# Interface mutations in a nanobody against a dinitrogenase iron-molybdenum cofactor biosynthesis domain-containing protein

Target sequence, from Thermoanaerobacteraceae: MRIAATITEKGYIEKLPDGPHIVIFDTEKNQTEKYDNPGYHLEENRRSTVVDFLFEKNVDVVITVPEAFCSISYGKARQKGLKFIRLKESMPYEEVIKDLSSHLERLTDNIPEDELFKRI

Starting nanobody (VHH) sequence: QVQLVETGGGLVQPGGSLRLSCTASGFTGNIVVATWYRQAPGKQRELVAVIDSLRDTINYTDSVRGRFTISRDNTKNMVYLQMNSLKPEDTAVYYCNVNVERSWGQGTQVTVSS

Co-folded model of the target and the binder:
Amino acid sequence: MRIAATITEKGYIEKLPDGPHIVIFDTEKNQTEKYDNPGYHLEENRRSTVVDFLFEKNVDVVITVPEAFCSISYGKARQKGLKFIRLKESMPYEEVIKDLSSHLERLTDNIPEDELFKRI
Amino acid sequence: QVQLVETGGGLVQPGGSLRLSCTASGFTGNIVVATWYRQAPGKQRELVAVIDSLRDTINYTDSVRGRFTISRDNTKNMVYLQMNSLKPEDTAVYYCNVNVERSWGQGTQVTVSS
Repeated sequence: MRIAATITEKGYIEKLPDGPHIVIFDTEKNQTEKYDNPGYHLEENRRSTVVDFLFEKNVDVVITVPEAFCSISYGKARQKGLKFIRLKESMPYEEVIKDLSSHLERLTDNIPEDELFKRI
Repeated sequence: QVQLVETGGGLVQPGGSLRLSCTASGFTGNIVVATWYRQAPGKQRELVAVIDSLRDTINYTDSVRGRFTISRDNTKNMVYLQMNSLKPEDTAVYYCNVNVERSWGQGTQVTVSS
């Protein structure tokens, strides 16, 4: 399976469009791929563009923080069959990968509405 | 702590068969990914077979496809590798892994020799 996150320059997991890099861990190859985040510099459709990119890269699982998705991008992710590892707060990507077995036991199909980004 | 124990290796002639078993003790969750690797002397550890429950797929490296079968029993936390039509090139130490655990078992030696 392929497990993605948006990360900061310091390697911390961020909201889907709010970090300059997307990393993808391939569990079969035991390798991490790193990409420029196509949503980072956009003015609109930022989260939705990142979801399209993740699907194009055959991502199965996204590591998330609160407000990583809005209702539109979450709906798209659900329709594409993405699964989620939901963190309570930002943490280093490498720490999640080091303890991946415990996180895989807690995979979910759902993000609670109170964890979705909402525009005023 | 999860412990992985591989068993079922041995010495066989070319064309023979072996069934490897992997027991995961101290494991309390579901097996999402089950994997067999092998390492021949002086070579890097290579993937042999994988069950991916998220993708609902089973994949094999090309050199074993059609000869080896990976399976699992989630009720027993067991993973198996049925190895048929064995070749000298299959000689290696075989390792299992579940959910990308960081620790490895001791492995089980498979030797295919006339």

The site on the target combines nonpolar side chains (M1, L100, L104, L107) and T27 with the acidic residues E28, D60 and E105. In the starting nanobody, CDR2 lies against target M1, E28 and D60, while CDR1 and CDR3 face the largely helical stretch from K98 to E105. Numbering is sequential along each chain and follows no antibody scheme.

All structures and effects are computed, not measured, with each outcome drawn from a comparison of predicted interfaces. Every candidate is built from and judged against the incumbent, the best design up to that point.

## The helical stretch and its surroundings

Candidate 1, F27H in CDR1, is predicted to bind more weakly than the starting design. Binder F27 only grazes target S101 and E105, too little to explain the cost of a smaller, more polar ring. The mutant cannot be placed reliably on the target, so its new contacts are unknown.

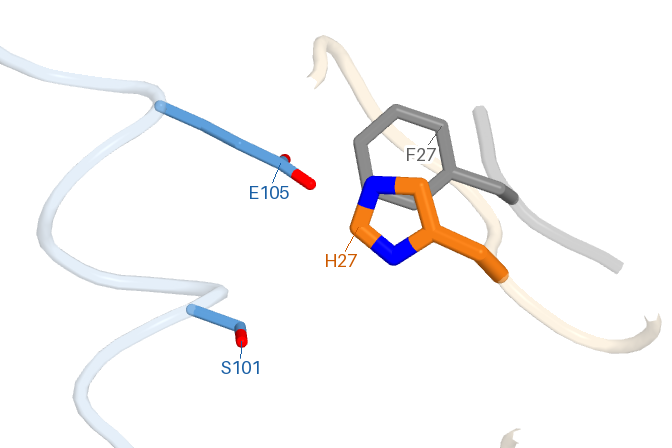
F27H near target S101 and E105, with the old side chain in gray, the new one in orange and target residues in blue. In every panel, a dashed line is a polar contact in that particular model; the text follows the consensus of the predictions, so the two can differ.

With N59Y/V100K, the modelled interaction gets weaker. Binder N59 in CDR2 hardly reaches target E28, whereas V100 in CDR3 rests against target F25, T27 and L100. A charged lysine plausibly suits that mostly nonpolar patch poorly, but the binding geometry is uncertain and the two effects cannot be separated.

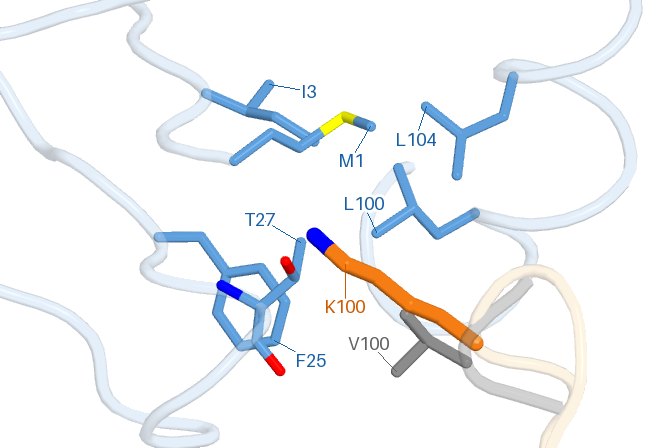
V100K overlaid on the incumbent's pose, with target F25, T27, L100 and L104.

V32F/V100Q/R102K is predicted to diminish binding. It alters three packing residues at once: binder V32 on target L104, binder V100 on its nonpolar patch and binder R102 on target K98. Added bulk at 32 or polarity at 100 could be responsible, though no dependable complex emerges to show which.

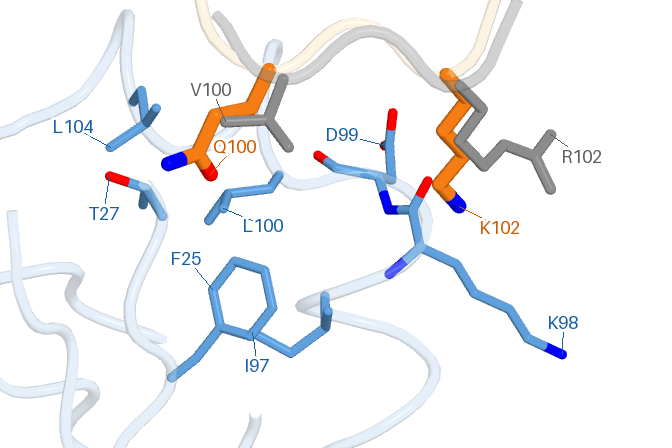
V100Q and R102K overlaid on the incumbent's pose, with target F25, T27, K98 and L100.

For N30Y in CDR1, predicted binding is reduced. The original asparagine merely brushes target E105, and the tyrosine variant has no well-defined placement, so the contacts leave this result unexplained.

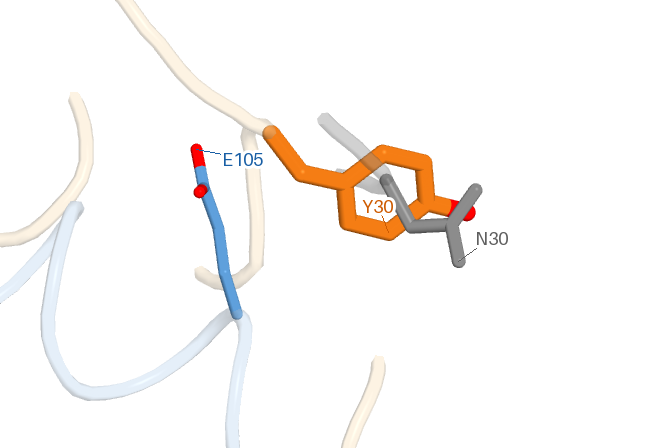
N30Y beside target E105.

The N30R/R55Y candidate is predicted to bind more weakly. Binder R55 in CDR2 forms a salt bridge with target D60 and a hydrogen bond to the backbone of target N58. Tyrosine cannot supply that positive charge, which is a likely cost. However, the new arrangement is unresolved, and the mutation at position 30 may also contribute.

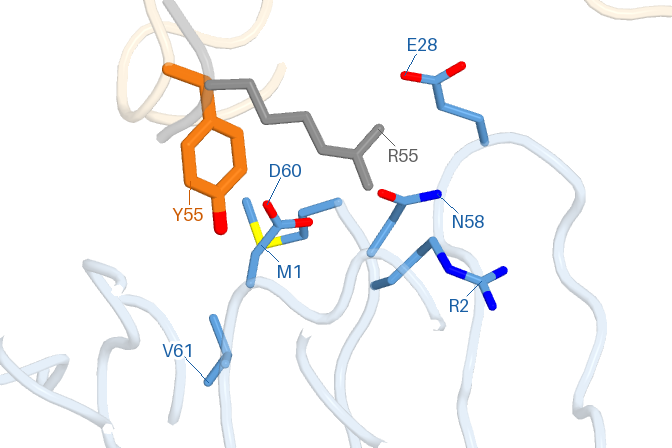
R55Y overlaid on the incumbent's pose, with target R2, N58 and D60.

N99R/V100M, in CDR3, weakens the modelled interaction. In the incumbent, binder N99 lies against target S101 and neighbouring V100 against target F25, T27 and L100. Methionine keeps position 100 nonpolar but is longer and more flexible than valine. Shape may therefore matter, although the accompanying arginine and an uncertain pose prevent a firm conclusion.

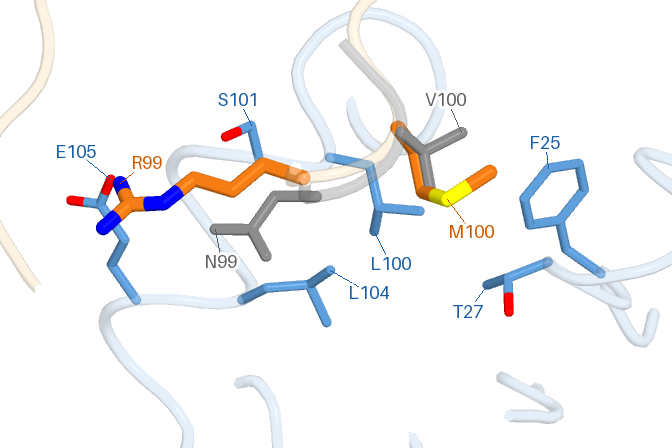
N99R and V100M overlaid on the incumbent's pose, with target F25, T27, L100 and S101.

G29S in CDR1 is predicted to diminish binding. Binder G29 has only marginal contact with target E105, and the serine variant is not docked with confidence. Glycine permits backbone conformations that other residues disfavor, so the loop may depend on it for its shape.

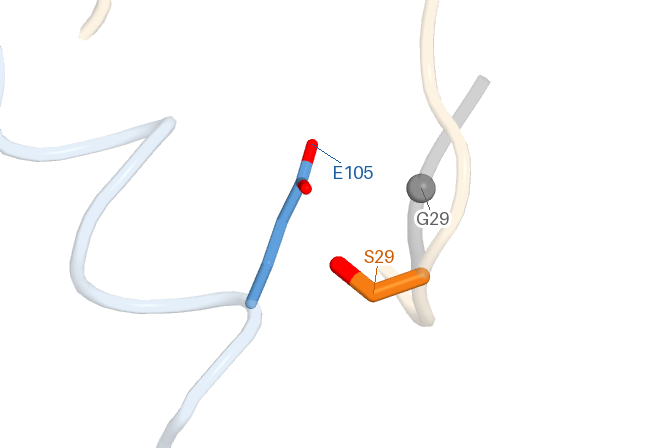
G29S beside target E105.

## The surface around target M1 and the CDR3 contacts

When CDR2 carries L54E, predicted binding is reduced. Binder L54 nestles among target M1, D60 and K83. The mutant's position is uncertain, but glutamate would replace a hydrophobic contact with a negative charge near D60, a cost that nearby K83 apparently does not offset.

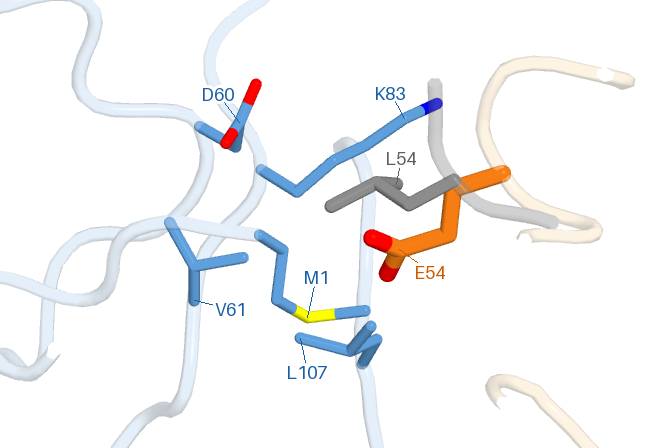
L54E overlaid on the incumbent's pose, with target M1, D60 and K83.

The modelled interaction gets weaker with G29H/N99T. This candidate removes the glycine near target E105 and puts a branched side chain where asparagine meets target S101. It gives no trustworthy new contacts, though the outcome agrees with G29S in suggesting a preference for glycine.

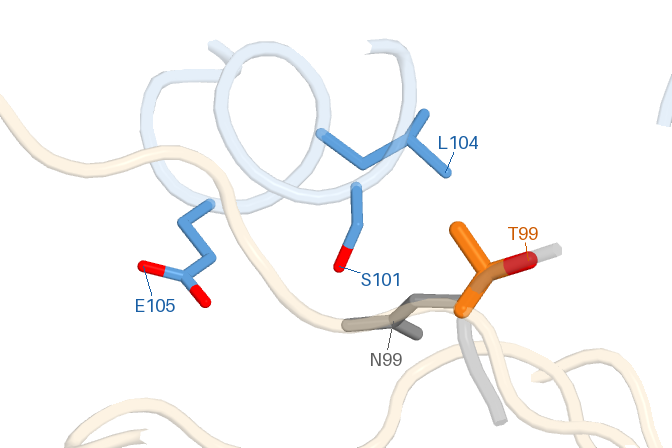
N99T overlaid on the incumbent's pose, with target S101, L104 and E105.

A nanobody bearing V100D/E101V is predicted to bind more weakly. Aspartate would be costly to bury against target F25 and L100, and a valine side chain cannot reproduce the hydrogen bond from binder E101 to target S101. Both explanations are inferences, since the complex is poorly defined.

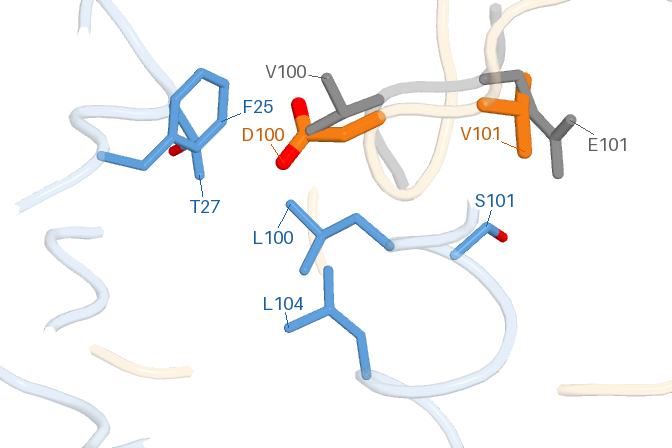
V100D and E101V overlaid on the incumbent's pose, with target F25, T27, L100 and S101.

F27L/G29T/D52Y reduces predicted binding. Binder D52 in CDR2 sits against target M1 and hydrogen-bonds to its backbone, in a space that may be too small for tyrosine. The loss of binder G29 is another possible cause, and no reliable pose distinguishes them.

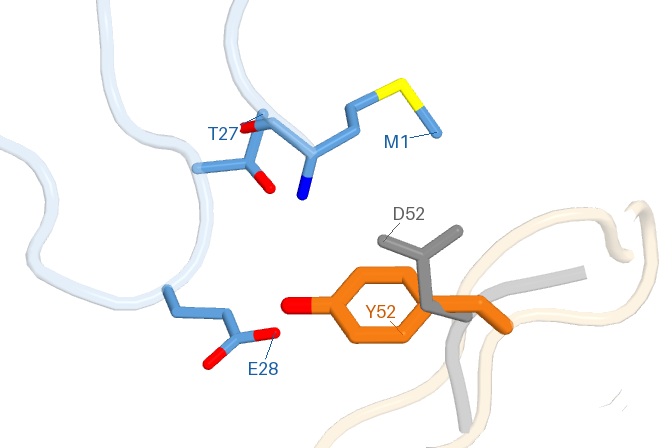
D52Y overlaid on the incumbent's pose, with target M1, T27 and E28.

With F27Y/D52L/N99Y, the modelled interaction weakens. Leucine removes a negative charge near target E28, but its side chain cannot hydrogen-bond to target M1, while both tyrosines add bulk near target S101. The nanobody's placement is doubtful, and no single mutation can be blamed.

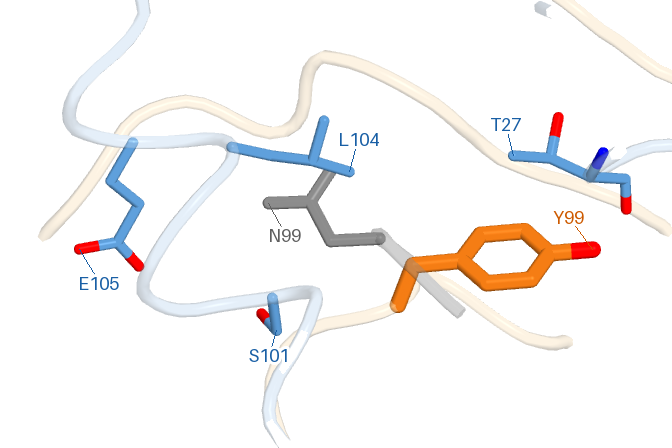
N99Y overlaid on the incumbent's pose, with target S101, L104 and E105.

N99R/R102S is predicted to diminish binding. It lengthens the CDR3 side chain that meets target S101 and shortens the one lying along target K98, and yields no convincing complex. Every replacement of binder N99 so far has fared worse, but always alongside other mutations. The starting design remains the incumbent.

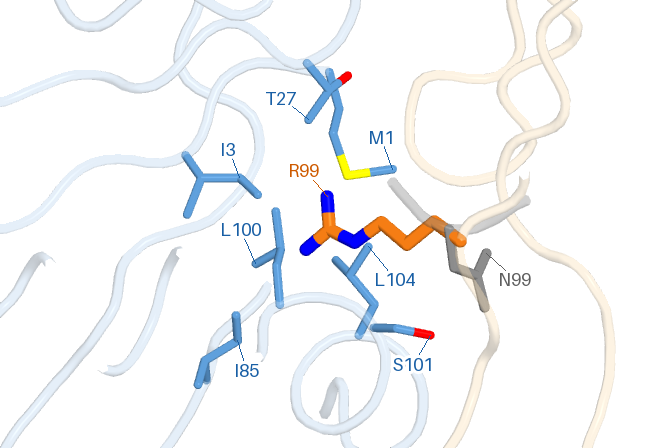
N99R overlaid on the incumbent's pose, with target M1, T27, L100, S101 and L104.

V33L/E101A is predicted to boost binding and becomes the incumbent. Binder V33 in CDR1 scarcely reaches target M1, whereas the longer leucine packs against both M1 and T27. Alanine at 101 gives up the hydrogen bond to target S101, which is evidently dispensable here.

Elsewhere in CDR1, F27 gains packing on target E105, T28 gains a backbone hydrogen bond to the same residue, and V32 reaches target L107. Better filling by leucine may help seat the loop, although neither mutation is tested alone.

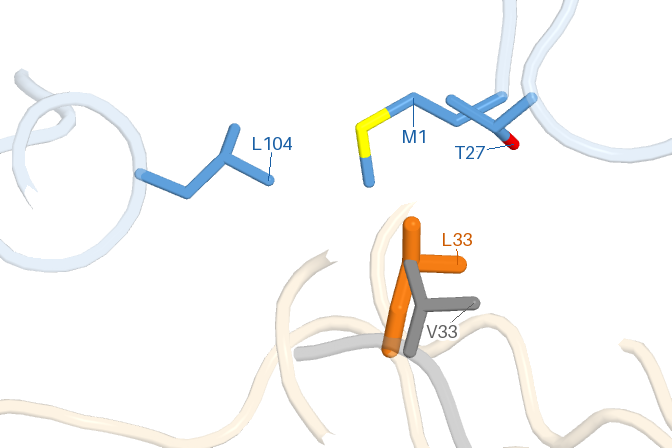
V33L with target M1, T27 and L104.

## The acidic residues E105 and D60 and the nearby leucines

Adding T28K/R102N makes the modelled interaction stronger, and both mutations are carried forward. Binder position 28 keeps its backbone hydrogen bond to target E105 but loses the one made by the threonine side chain. Binder N102 retains the bond to the backbone of target K98 without arginine's packing, and binder R55 no longer packs against target R2. These losses do not explain the gain, though lysine may add a general attraction to acidic E105.

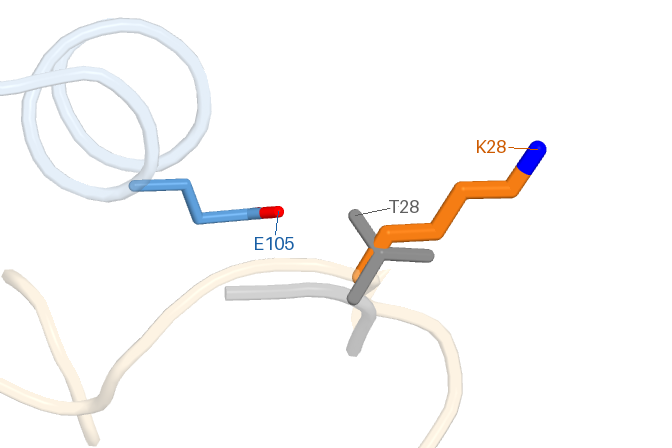
T28K beside target E105.

For K28W/D52Q, predicted binding is reduced, and the incumbent stands. Tryptophan preserves the backbone hydrogen bond to target E105 but removes the positive charge. Glutamine relieves the repulsion between binder D52 and target E28 and D60, yet loses the hydrogen bond to the backbone of target M1 while still touching that residue. Hydrogen bonds from binder G29 to target E105 and from binder R55 to target N58 also disappear. Together, these losses may outweigh the electrostatic relief.

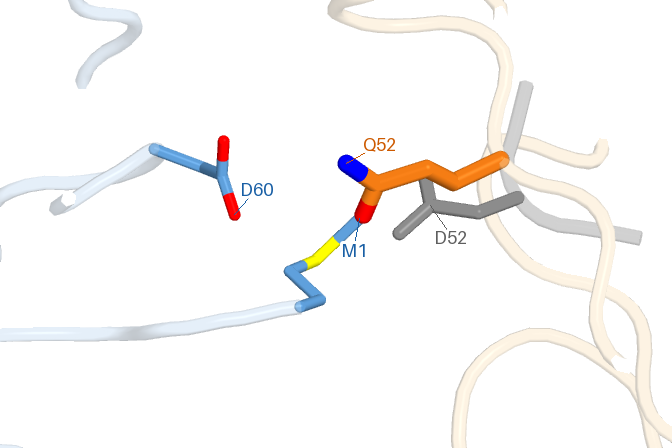
D52Q with target M1 and D60.

The D52N candidate is predicted to bind more tightly and replaces the incumbent. Asparagine is about the size of aspartate, but is neutral and can donate hydrogen bonds. It exchanges the contacts with target M1 for a hydrogen bond to target D60, turning a repulsive neighbour into a partner.

Binder K28 and R55 gain packing on target E105 and N58, respectively, while binder G29 loses its bond to E105 and binder N99 its packing on target S101. Tyrosine, leucine and glutamine also neutralize position 52, so asparagine's length and bonding geometry probably matter, with the caveat that those three came with other mutations.

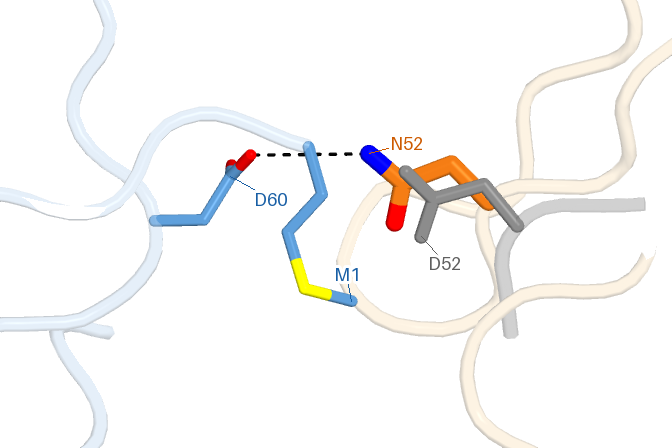
D52N with target M1 and D60.

With V32I/D56S/I58T, predicted binding is improved, and all three mutations are kept. In the incumbent, binder V32 rests on target M1; isoleucine, one carbon larger, instead meets target L104 and L107. Binder positions 56 and 58 in CDR2 make no persistent target contact before or after. A better hydrophobic fit at 32 is the most direct explanation, but indirect effects from CDR2 cannot be excluded.

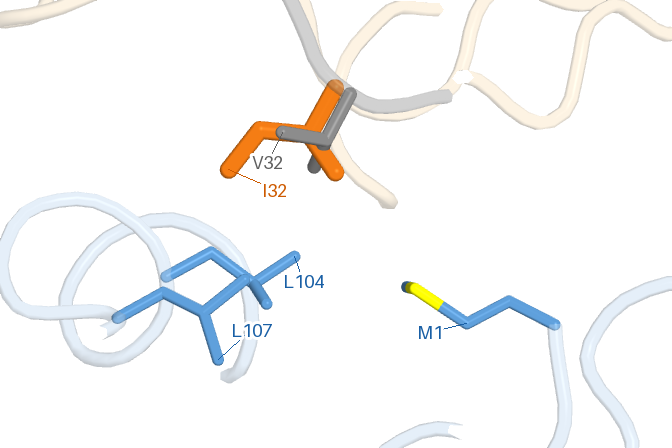
V32I with target M1, L104 and L107.

## The interface as a whole

The best design overall carries T28K/V32I/V33L/D52N/D56S/I58T/E101A/R102N. Its modelled interaction is far stronger than that of the starting nanobody, and its interface is predicted with confidence.

Final sequence: QVQLVETGGGLVQPGGSLRLSCTASGFKGNIILATWYRQAPGKQRELVAVINSLRSTTNYTDSVRGRFTISRDNTKNMVYLQMNSLKPEDTAVYYCNVNVANSWGQGTQVTVSS

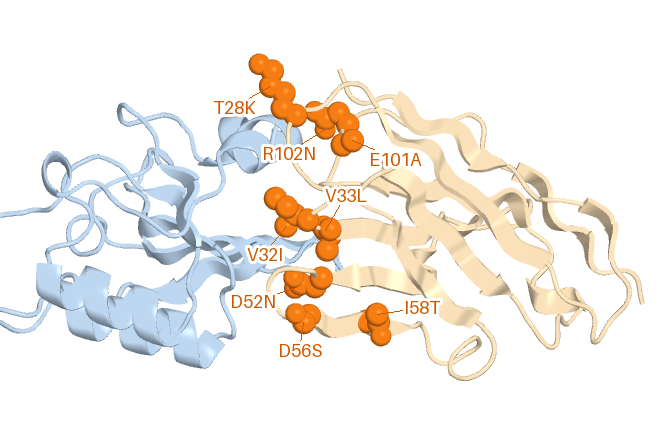
The final complex, with the target in pale blue, the nanobody in pale orange and side chains that differ from the start as orange spheres.

The predictions favor aliphatic side chains over the target's nonpolar surface. Binder I32 covers target L104 and L107, binder L33 covers M1 and T27, binder L54 meets M1, K83 and L107, and binder V100 meets T27 and L100. Binder V50 and framework residue L47 add packing against target E28.

Around this core, the predictions favor hydrogen-bond donors and positive charge facing target D60, supplied by a short neutral amide at binder position 52 and a salt-bridging arginine at 55. Hydrogen bonds involving the backbone link binder K28 to target E105, binder R55 to target N58 and binder N102 to target K98.

They argue against acidic side chains at binder positions 52 and 54, against replacing G29, and against F27H and N30Y, even though the last three positions begin with little target contact. Less directly, because the evidence comes from combined mutations, they discourage longer or bulkier residues at 52 and replacement of binder R55, N99 or V100.